Designing a nanobody against DNA-directed RNA polymerase subunit H

Target, DNA-directed RNA polymerase subunit H: MHVLQPKHVKLKEDEAVKLLEKYNIIKEQLPRIKTSDPAIADLGIKKGDVIKILRKDEAGSEKEYFRVIV

Starting nanobody, numbered sequentially along the chain: QVQLVESGGGLVRPGGSLRLSCAASGSISSMRYVGWYRQAPGKQRELVARISKGDKLEYADSVKGRFTISRDNAKNAVYLQMNSLKPEDTAVYYCNALQLGGDLILYWGQGTQVTVSS

Predicted complex (target, then binder):
Amino acid sequence: MHVLQPKHVKLKEDEAVKLLEKYNIIKEQLPRIKTSDPAIADLGIKKGDVIKILRKDEAGSEKEYFRVIV
Amino acid sequence: QVQLVESGGGLVRPGGSLRLSCAASGSISSMRYVGWYRQAPGKQRELVARISKGDKLEYADSVKGRFTISRDNAKNAVYLQMNSLKPEDTAVYYCNALQLGGDLILYWGQGTQVTVSS
Repeated sequence: MHVLQPKHVKLKEDEAVKLLEKYNIIKEQLPRIKTSDPAIADLGIKKGDVIKILRKDEAGSEKEYFRVIV
Repeated sequence: QVQLVESGGGLVRPGGSLRLSCAASGSISSMRYVGWYRQAPGKQRELVARISKGDKLEYADSVKGRFTISRDNAKNAVYLQMNSLKPEDTAVYYCNALQLGGDLILYWGQGTQVTVSS
């Protein structure tokens, strides 16, 4: 089936810091995702990592979601 | 969910003006930020202007005094008035919104090309 599936990407530590500074947010404001979630099982994650979830539609619009590993 | 659609880009001579519009498919009044970013060829996407939920305005130093951002919450629209345009303003301009609360989501439009050329 051809679908535009969301991509899950672990941010490097410095990338996560820059994201939080750029948008004036703190990790406590991020929604949480558990290490047991199948969508991120293969990413080599640890508690405190920030995950970016990227969704693009066919029209080229883009959404970025962010989670913190707990 | 919100979709953002930009319009108003085009070709303009140096010193000219353009007005960009961003139509949102839903409410933008509660967004942490709404604003405009741009990306020139070979460069990183950079902030041009944004409006906070509390109506605080921020501008890149390179556009202060020339560009004005505004929004109309009743129409779910964001605008960028660009005056005294320079060739270095040539870029794709993207409407952007940051949703904070519940999920944290960055929304991006498709972009609209602005070309400033003699």

All structures and outcomes here are computed predictions about the interface, not measurements.

1. Problem: The binder's Arg32 (CDR1) and Arg50 (CDR2) hydrogen-bond to the backbone of target Asn24 and Lys22, respectively. What does R32Y/R50K do? Solution: It is predicted to be harmful, so the starting design remains the current lead. Both new residues only graze the target, and binder Tyr33 loses its bond to target Asn24. New hydrogen bonds from binder Tyr33 and Arg45 apparently do not compensate.

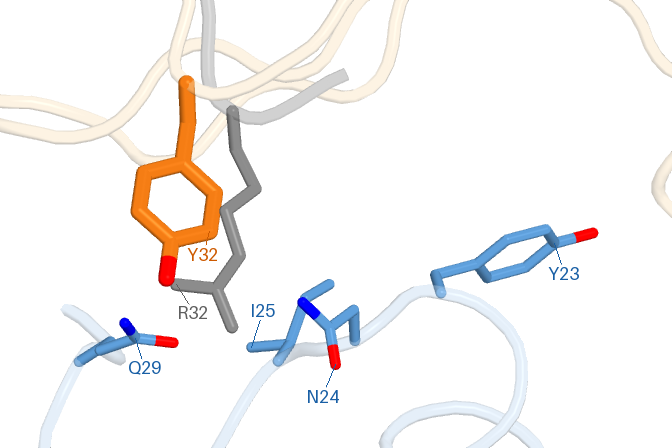
R32Y near target Tyr23, Asn24, Ile25 and Gln29, with the old side chain gray, the new one orange and target residues blue. Each close-up shows one of several predicted models, with close polar atoms joined by dashes; the text goes by what most predictions agree on, which may be fewer bonds.

2. Problem: In the binder's CDR3, Gly102 brushes target Pro31 and Asp103 forms a salt bridge with target Arg67. How does G102N/D103E fare? Solution: The variant is predicted to be harmless, with no real gain, and is not adopted. Asn102 stays peripheral, while the longer Glu103 keeps the negative charge and the bridge.

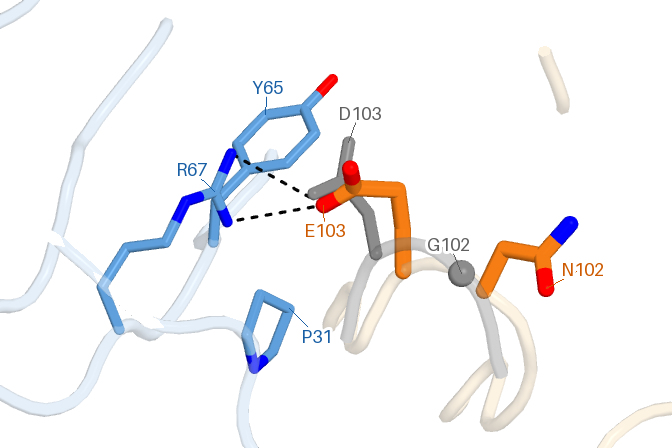
G102N/D103E beside target Pro31, Tyr65 and Arg67.

3. Problem: Binder Asp103 pairs with target Arg67. Its neighbor Leu104 rests against target Ile25, Leu30 and Phe66, and bonds to Phe66 backbone to backbone. What follows from D103E/L104F? Solution: This pair is predicted to be helpful and becomes the current lead. Phe104 keeps leucine's contacts and adds target Pro31, though binder Leu100 and Leu106 lose some packing. Since Glu103 was part of a neutral variant, the likelier cause is the ring covering more of this hydrophobic patch.

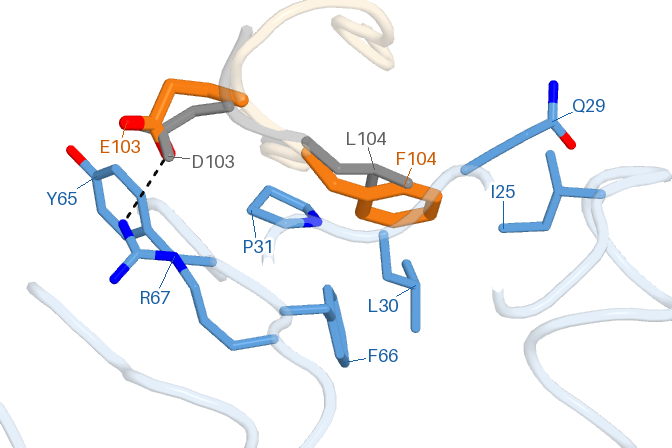
D103E/L104F with target Ile25, Gln29, Leu30, Pro31, Tyr65, Phe66 and Arg67.

4. Problem: Binder Tyr33, in CDR1, lies against target Tyr23 and hydrogen-bonds to target Asn24, while binder Gly102 skims target Pro31. What about Y33K/G102S? Solution: The changes are predicted to be harmful and are dropped. Lys33 still meets Tyr23, but the bond to Asn24 is gone. That loss may be the cause, as Ser102 makes little contact.

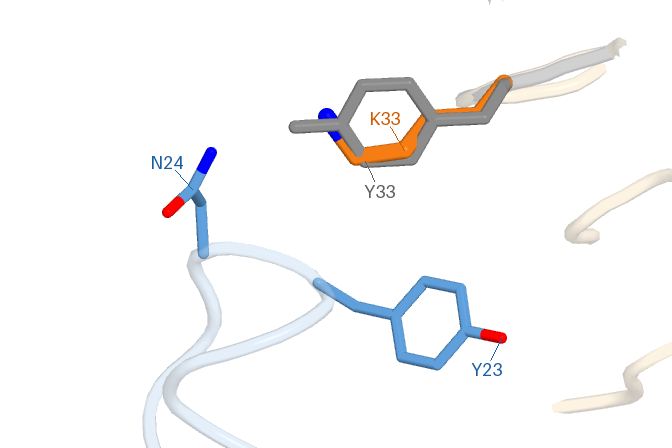
Y33K next to target Tyr23 and Asn24.

5. Problem: Binder Glu103 pairs with target Arg67. Binder Leu106, also in CDR3, contacts target Tyr23 and Phe66 and shares a backbone bond with target Glu64. How does E103V/L106Q compare? Solution: It is predicted to be very harmful, and the current lead stands. No reliable bound arrangement emerges. Valine cannot form a salt bridge, and glutamine would put a polar group against aromatic rings, so either could be responsible.

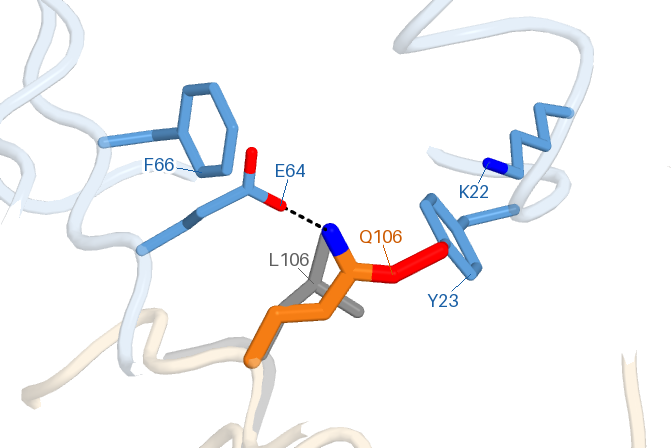
L106Q among target Lys22, Tyr23, Glu64 and Phe66.

6. Problem: Binder Arg50 bonds to the backbone of target Lys22, and binder Gly102 sits loosely by target Pro31. What happens with R50M/G102M? Solution: This variant is predicted to be harmful and is set aside. Met50 leans on target Tyr23 but cannot donate a hydrogen bond, and binder Tyr33 loses its link to target Asn24. Met102 hardly engages, so the missing polar contacts are the probable cost.

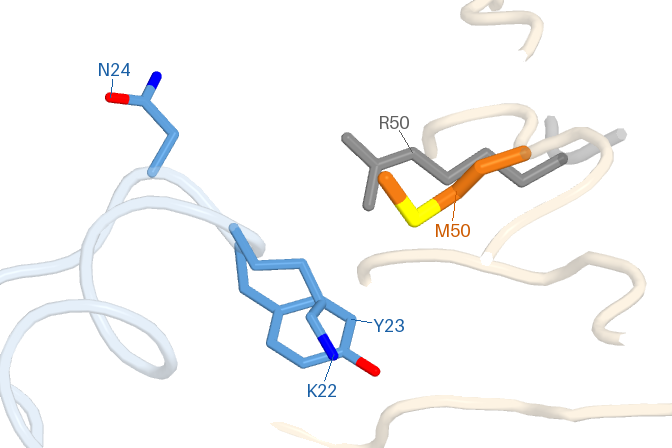
R50M near target Lys22, Tyr23 and Asn24.

7. Problem: In CDR3, binder Leu98 sits against target Tyr23 and binder Glu103 pairs with target Arg67. What is the effect of L98K/E103V? Solution: The effect is predicted to be severely harmful, so neither change is kept. The model cannot place the binder with confidence. Adding charge at a nonpolar contact and removing the salt bridge are both plausible causes.

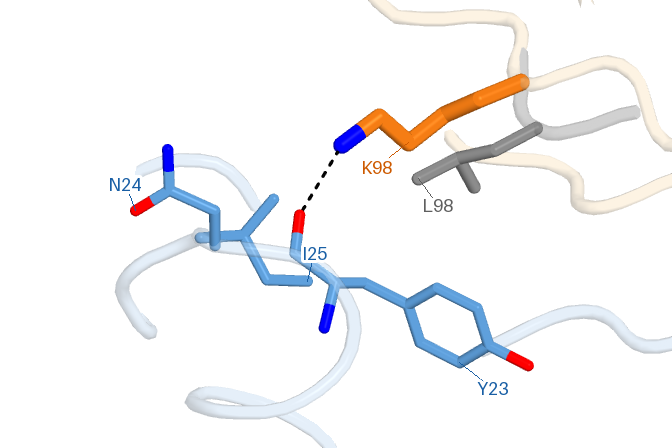
L98K with target Tyr23, Asn24 and Ile25.

8. Problem: In the current lead, binder Arg32 bonds to the backbone of target Tyr23 and Asn24, and binder Leu106 contacts target Tyr23, Glu64 and Phe66. How does R32L/L106V do? Solution: The pair is predicted to be harmful and is discarded. Val106 preserves leucine's contacts, whereas Leu32 only skims target Tyr23 and Ile25. Position 32 may have given up its bonds for too little, though valine's smaller size could also matter.

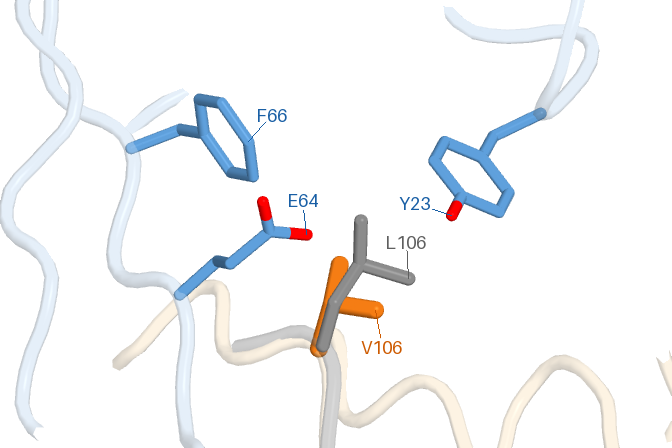
L106V beside target Tyr23, Glu64 and Phe66.

9. Problem: Binder Arg32 bonds to the target backbone at Tyr23 and Asn24, and binder Gly102 grazes target Pro31. What comes of R32K/G102N? Solution: The variant is predicted to be helpful and takes over as the current lead. Lys32 exchanges the hydrogen bonds for packing against target Ile25, so those bonds appear dispensable. Asn102 remains marginal. A long, positively charged side chain may suit position 32, but neither change is tested alone.

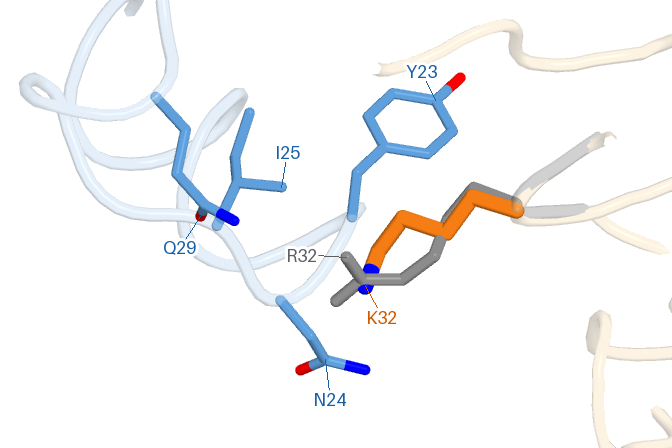
R32K near target Tyr23, Asn24, Ile25 and Gln29.

10. Problem: Binder Arg50 bonds to the backbone of target Lys22, and binder Ile105, in CDR3, rests on target Tyr65. What does R50E/I105Y bring? Solution: It is predicted to be strongly harmful and is not retained. No dependable complex is modelled. Glutamate cannot donate arginine's hydrogen bond, and tyrosine may fit poorly where isoleucine sat, but their effects cannot be separated.

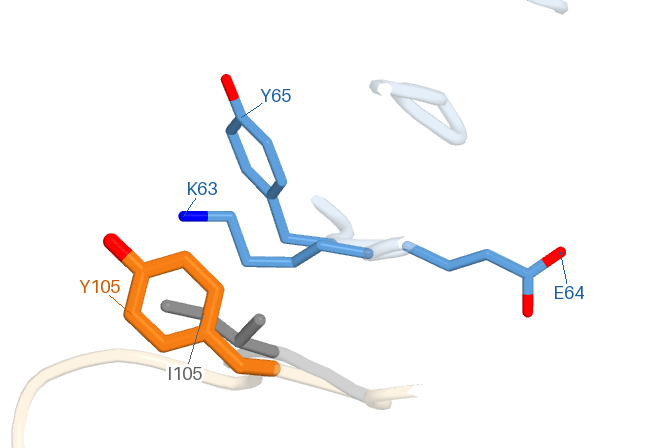
I105Y alongside target Lys63, Glu64 and Tyr65.

11. Problem: Binder Leu98 and Ile105 lie against target Tyr23 and Tyr65, respectively. How does L98F/I105T turn out? Solution: These changes are predicted to be very harmful, leaving the current lead in place. Phe98 touches target Tyr23 and Ile25, and Thr105 still meets Tyr65. Binder Lys32 trades Ile25 for a backbone bond to target Asn24, and binder Leu100 leaves target Gln29. Such shifts hardly explain so large a drop, though crowding at 98 or polarity at 105 might contribute.

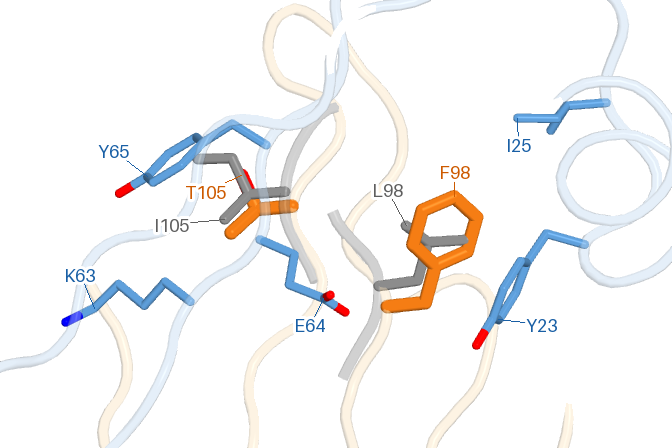
L98F/I105T with target Tyr23, Ile25, Lys63, Glu64 and Tyr65.

12. Problem: Binder Arg50 bonds to the backbone of target Lys22, and binder Leu100, in CDR3, touches target Gln29. What about R50K/L100T? Solution: The combination is predicted to be harmful and is left behind. Lys50 keeps the bond and binder Tyr37 gains one to target Tyr23, but Thr100 has no stable contact. The shorter threonine may be the cost, or lysine may be an imperfect substitute for arginine.

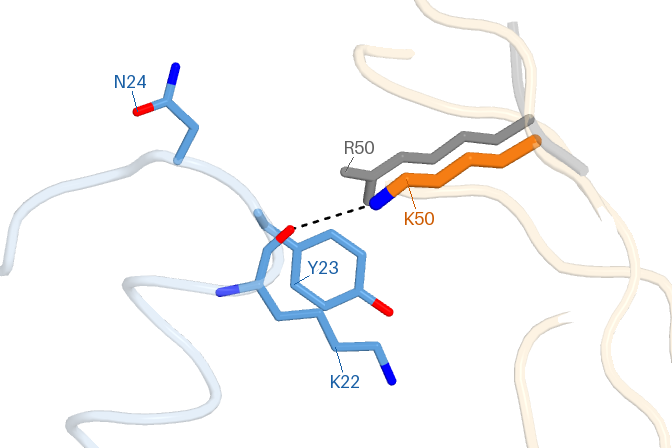
R50K near target Lys22, Tyr23 and Asn24.

13. Problem: Binder Arg50 reaches the backbone of target Lys22, while binder Leu98 contacts target Tyr23. What results from R50H/L98W? Solution: The result is predicted to be highly harmful, and the current lead is unchanged. The binder's placement becomes uncertain. Histidine may be too short to reach Lys22, and tryptophan too bulky beside Tyr23.

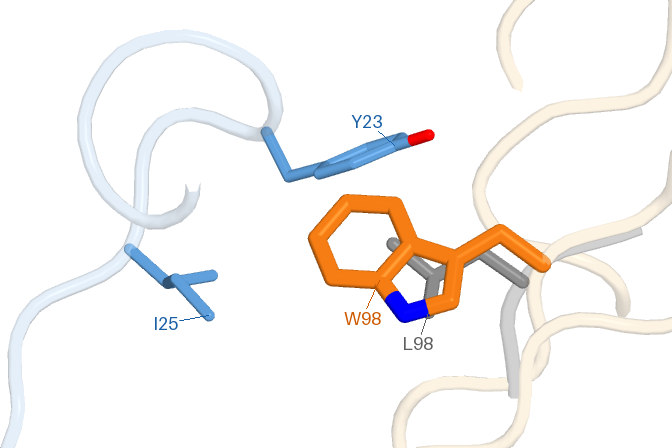
L98W beside target Tyr23 and Ile25.

14. Problem: In CDR3, binder Leu98 rests on target Tyr23 and binder Tyr107 on target Lys63. How does L98V/Y107N fare? Solution: It is predicted to be helpful and becomes the current lead. Val98 keeps the Tyr23 contact, while Asn107 and the backbone of binder Val2 hydrogen-bond to Lys63. Binder Phe104 now also reaches target Leu19 and Tyr23, though binder Leu100 loses target Gln29. Smaller side chains may let the loop settle better, and asparagine's amide suits a lysine partner.

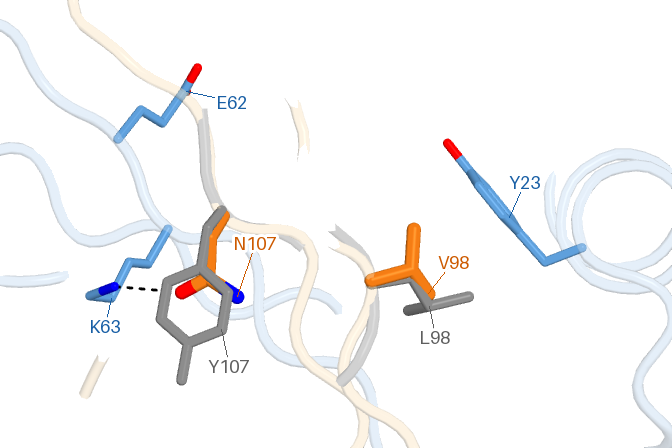
L98V/Y107N with target Tyr23, Glu62 and Lys63.

15. Problem: Binder Arg50 bonds to the backbone of target Lys22, and binder Glu103 pairs with target Arg67. What does R50G/E103S do? Solution: This variant is predicted to be severely harmful and is not carried forward. No trustworthy binding arrangement is found. Glycine has no side chain to offer Lys22 and serine no charge to offer Arg67, so two polar anchors are probably lost together.

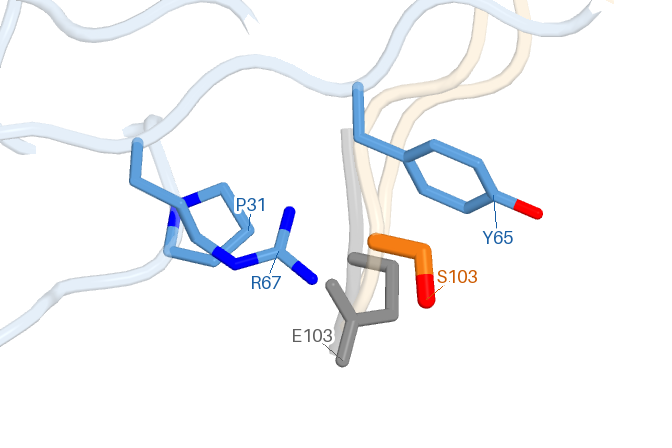
E103S near target Pro31, Tyr65 and Arg67.

16. Problem: Binder Tyr33 contacts target Tyr23 and bonds to target Asn24, while binder Asn102 brushes target Pro31. What follows from Y33V/N102F? Solution: The pair is predicted to be very harmful, so the current lead stays. Val33 meets Tyr23 but cannot bond to Asn24, and Phe102 scarcely engages. Binder Leu100 gains target Ile25, but binder Lys32, Phe104 and Gln110 all lose packing, suggesting a disturbance across the interface.

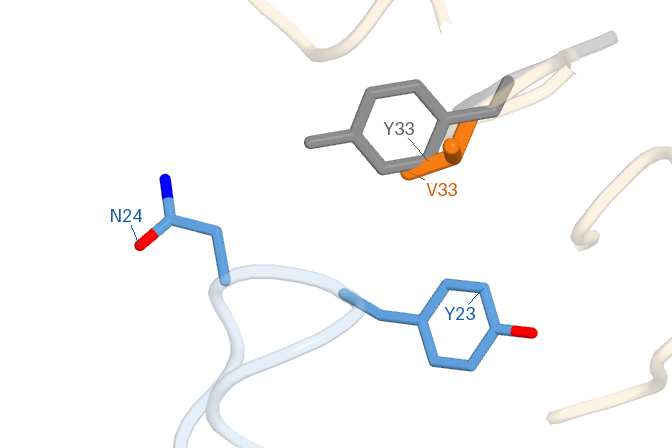
Y33V next to target Tyr23 and Asn24.

The best design overall is variant 14, which carries R32K/L98V/G102N/D103E/L104F/Y107N. It is predicted to be far better than the start, and its interface is modelled with moderate confidence.

Final sequence: QVQLVESGGGLVRPGGSLRLSCAASGSISSMKYVGWYRQAPGKQRELVARISKGDKLEYADSVKGRFTISRDNAKNAVYLQMNSLKPEDTAVYYCNAVQLGNEFILNWGQGTQVTVSS

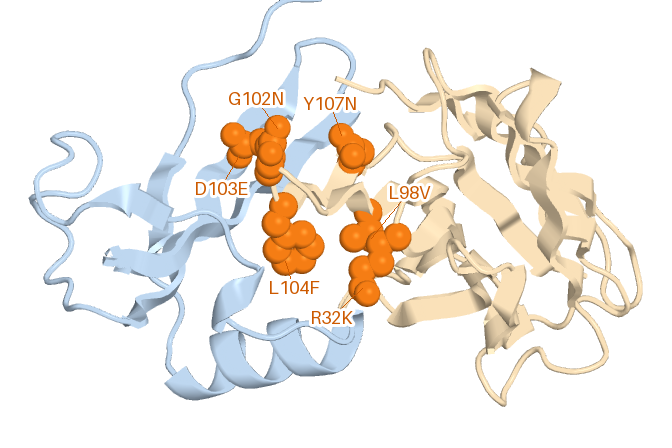
The final complex, with the target pale blue, the binder pale orange and side chains that differ from the start as orange spheres.

For this target, the predictions favor a binder whose Phe104, Leu106 and framework Trp108 pair backbone to backbone with the target strand at Phe66, Glu64 and Glu62. The target's hydrophobic patch of Leu19, Tyr23, Ile25, Leu30, Pro31 and Phe66 appears to welcome an aromatic ring at binder position 104, supported by a compact aliphatic residue at 98 and leucine at 106. Binder Ile105 covers target Tyr65.

Around that core, the favored binder residues are an acid at 103 for target Arg67, Arg50 for the backbone of target Lys22, Tyr33 for target Tyr23 and Asn24, Lys32 against target Ile25, and Asn107 for target Lys63. Binder position 102 makes little contact with any residue tried.

The predictions argue against removing the acid at 103, replacing Arg50, Tyr33 or Ile105, putting bulk or charge at 98, and making 106 polar. Because every variant pairs two changes, these single-position preferences remain inferences.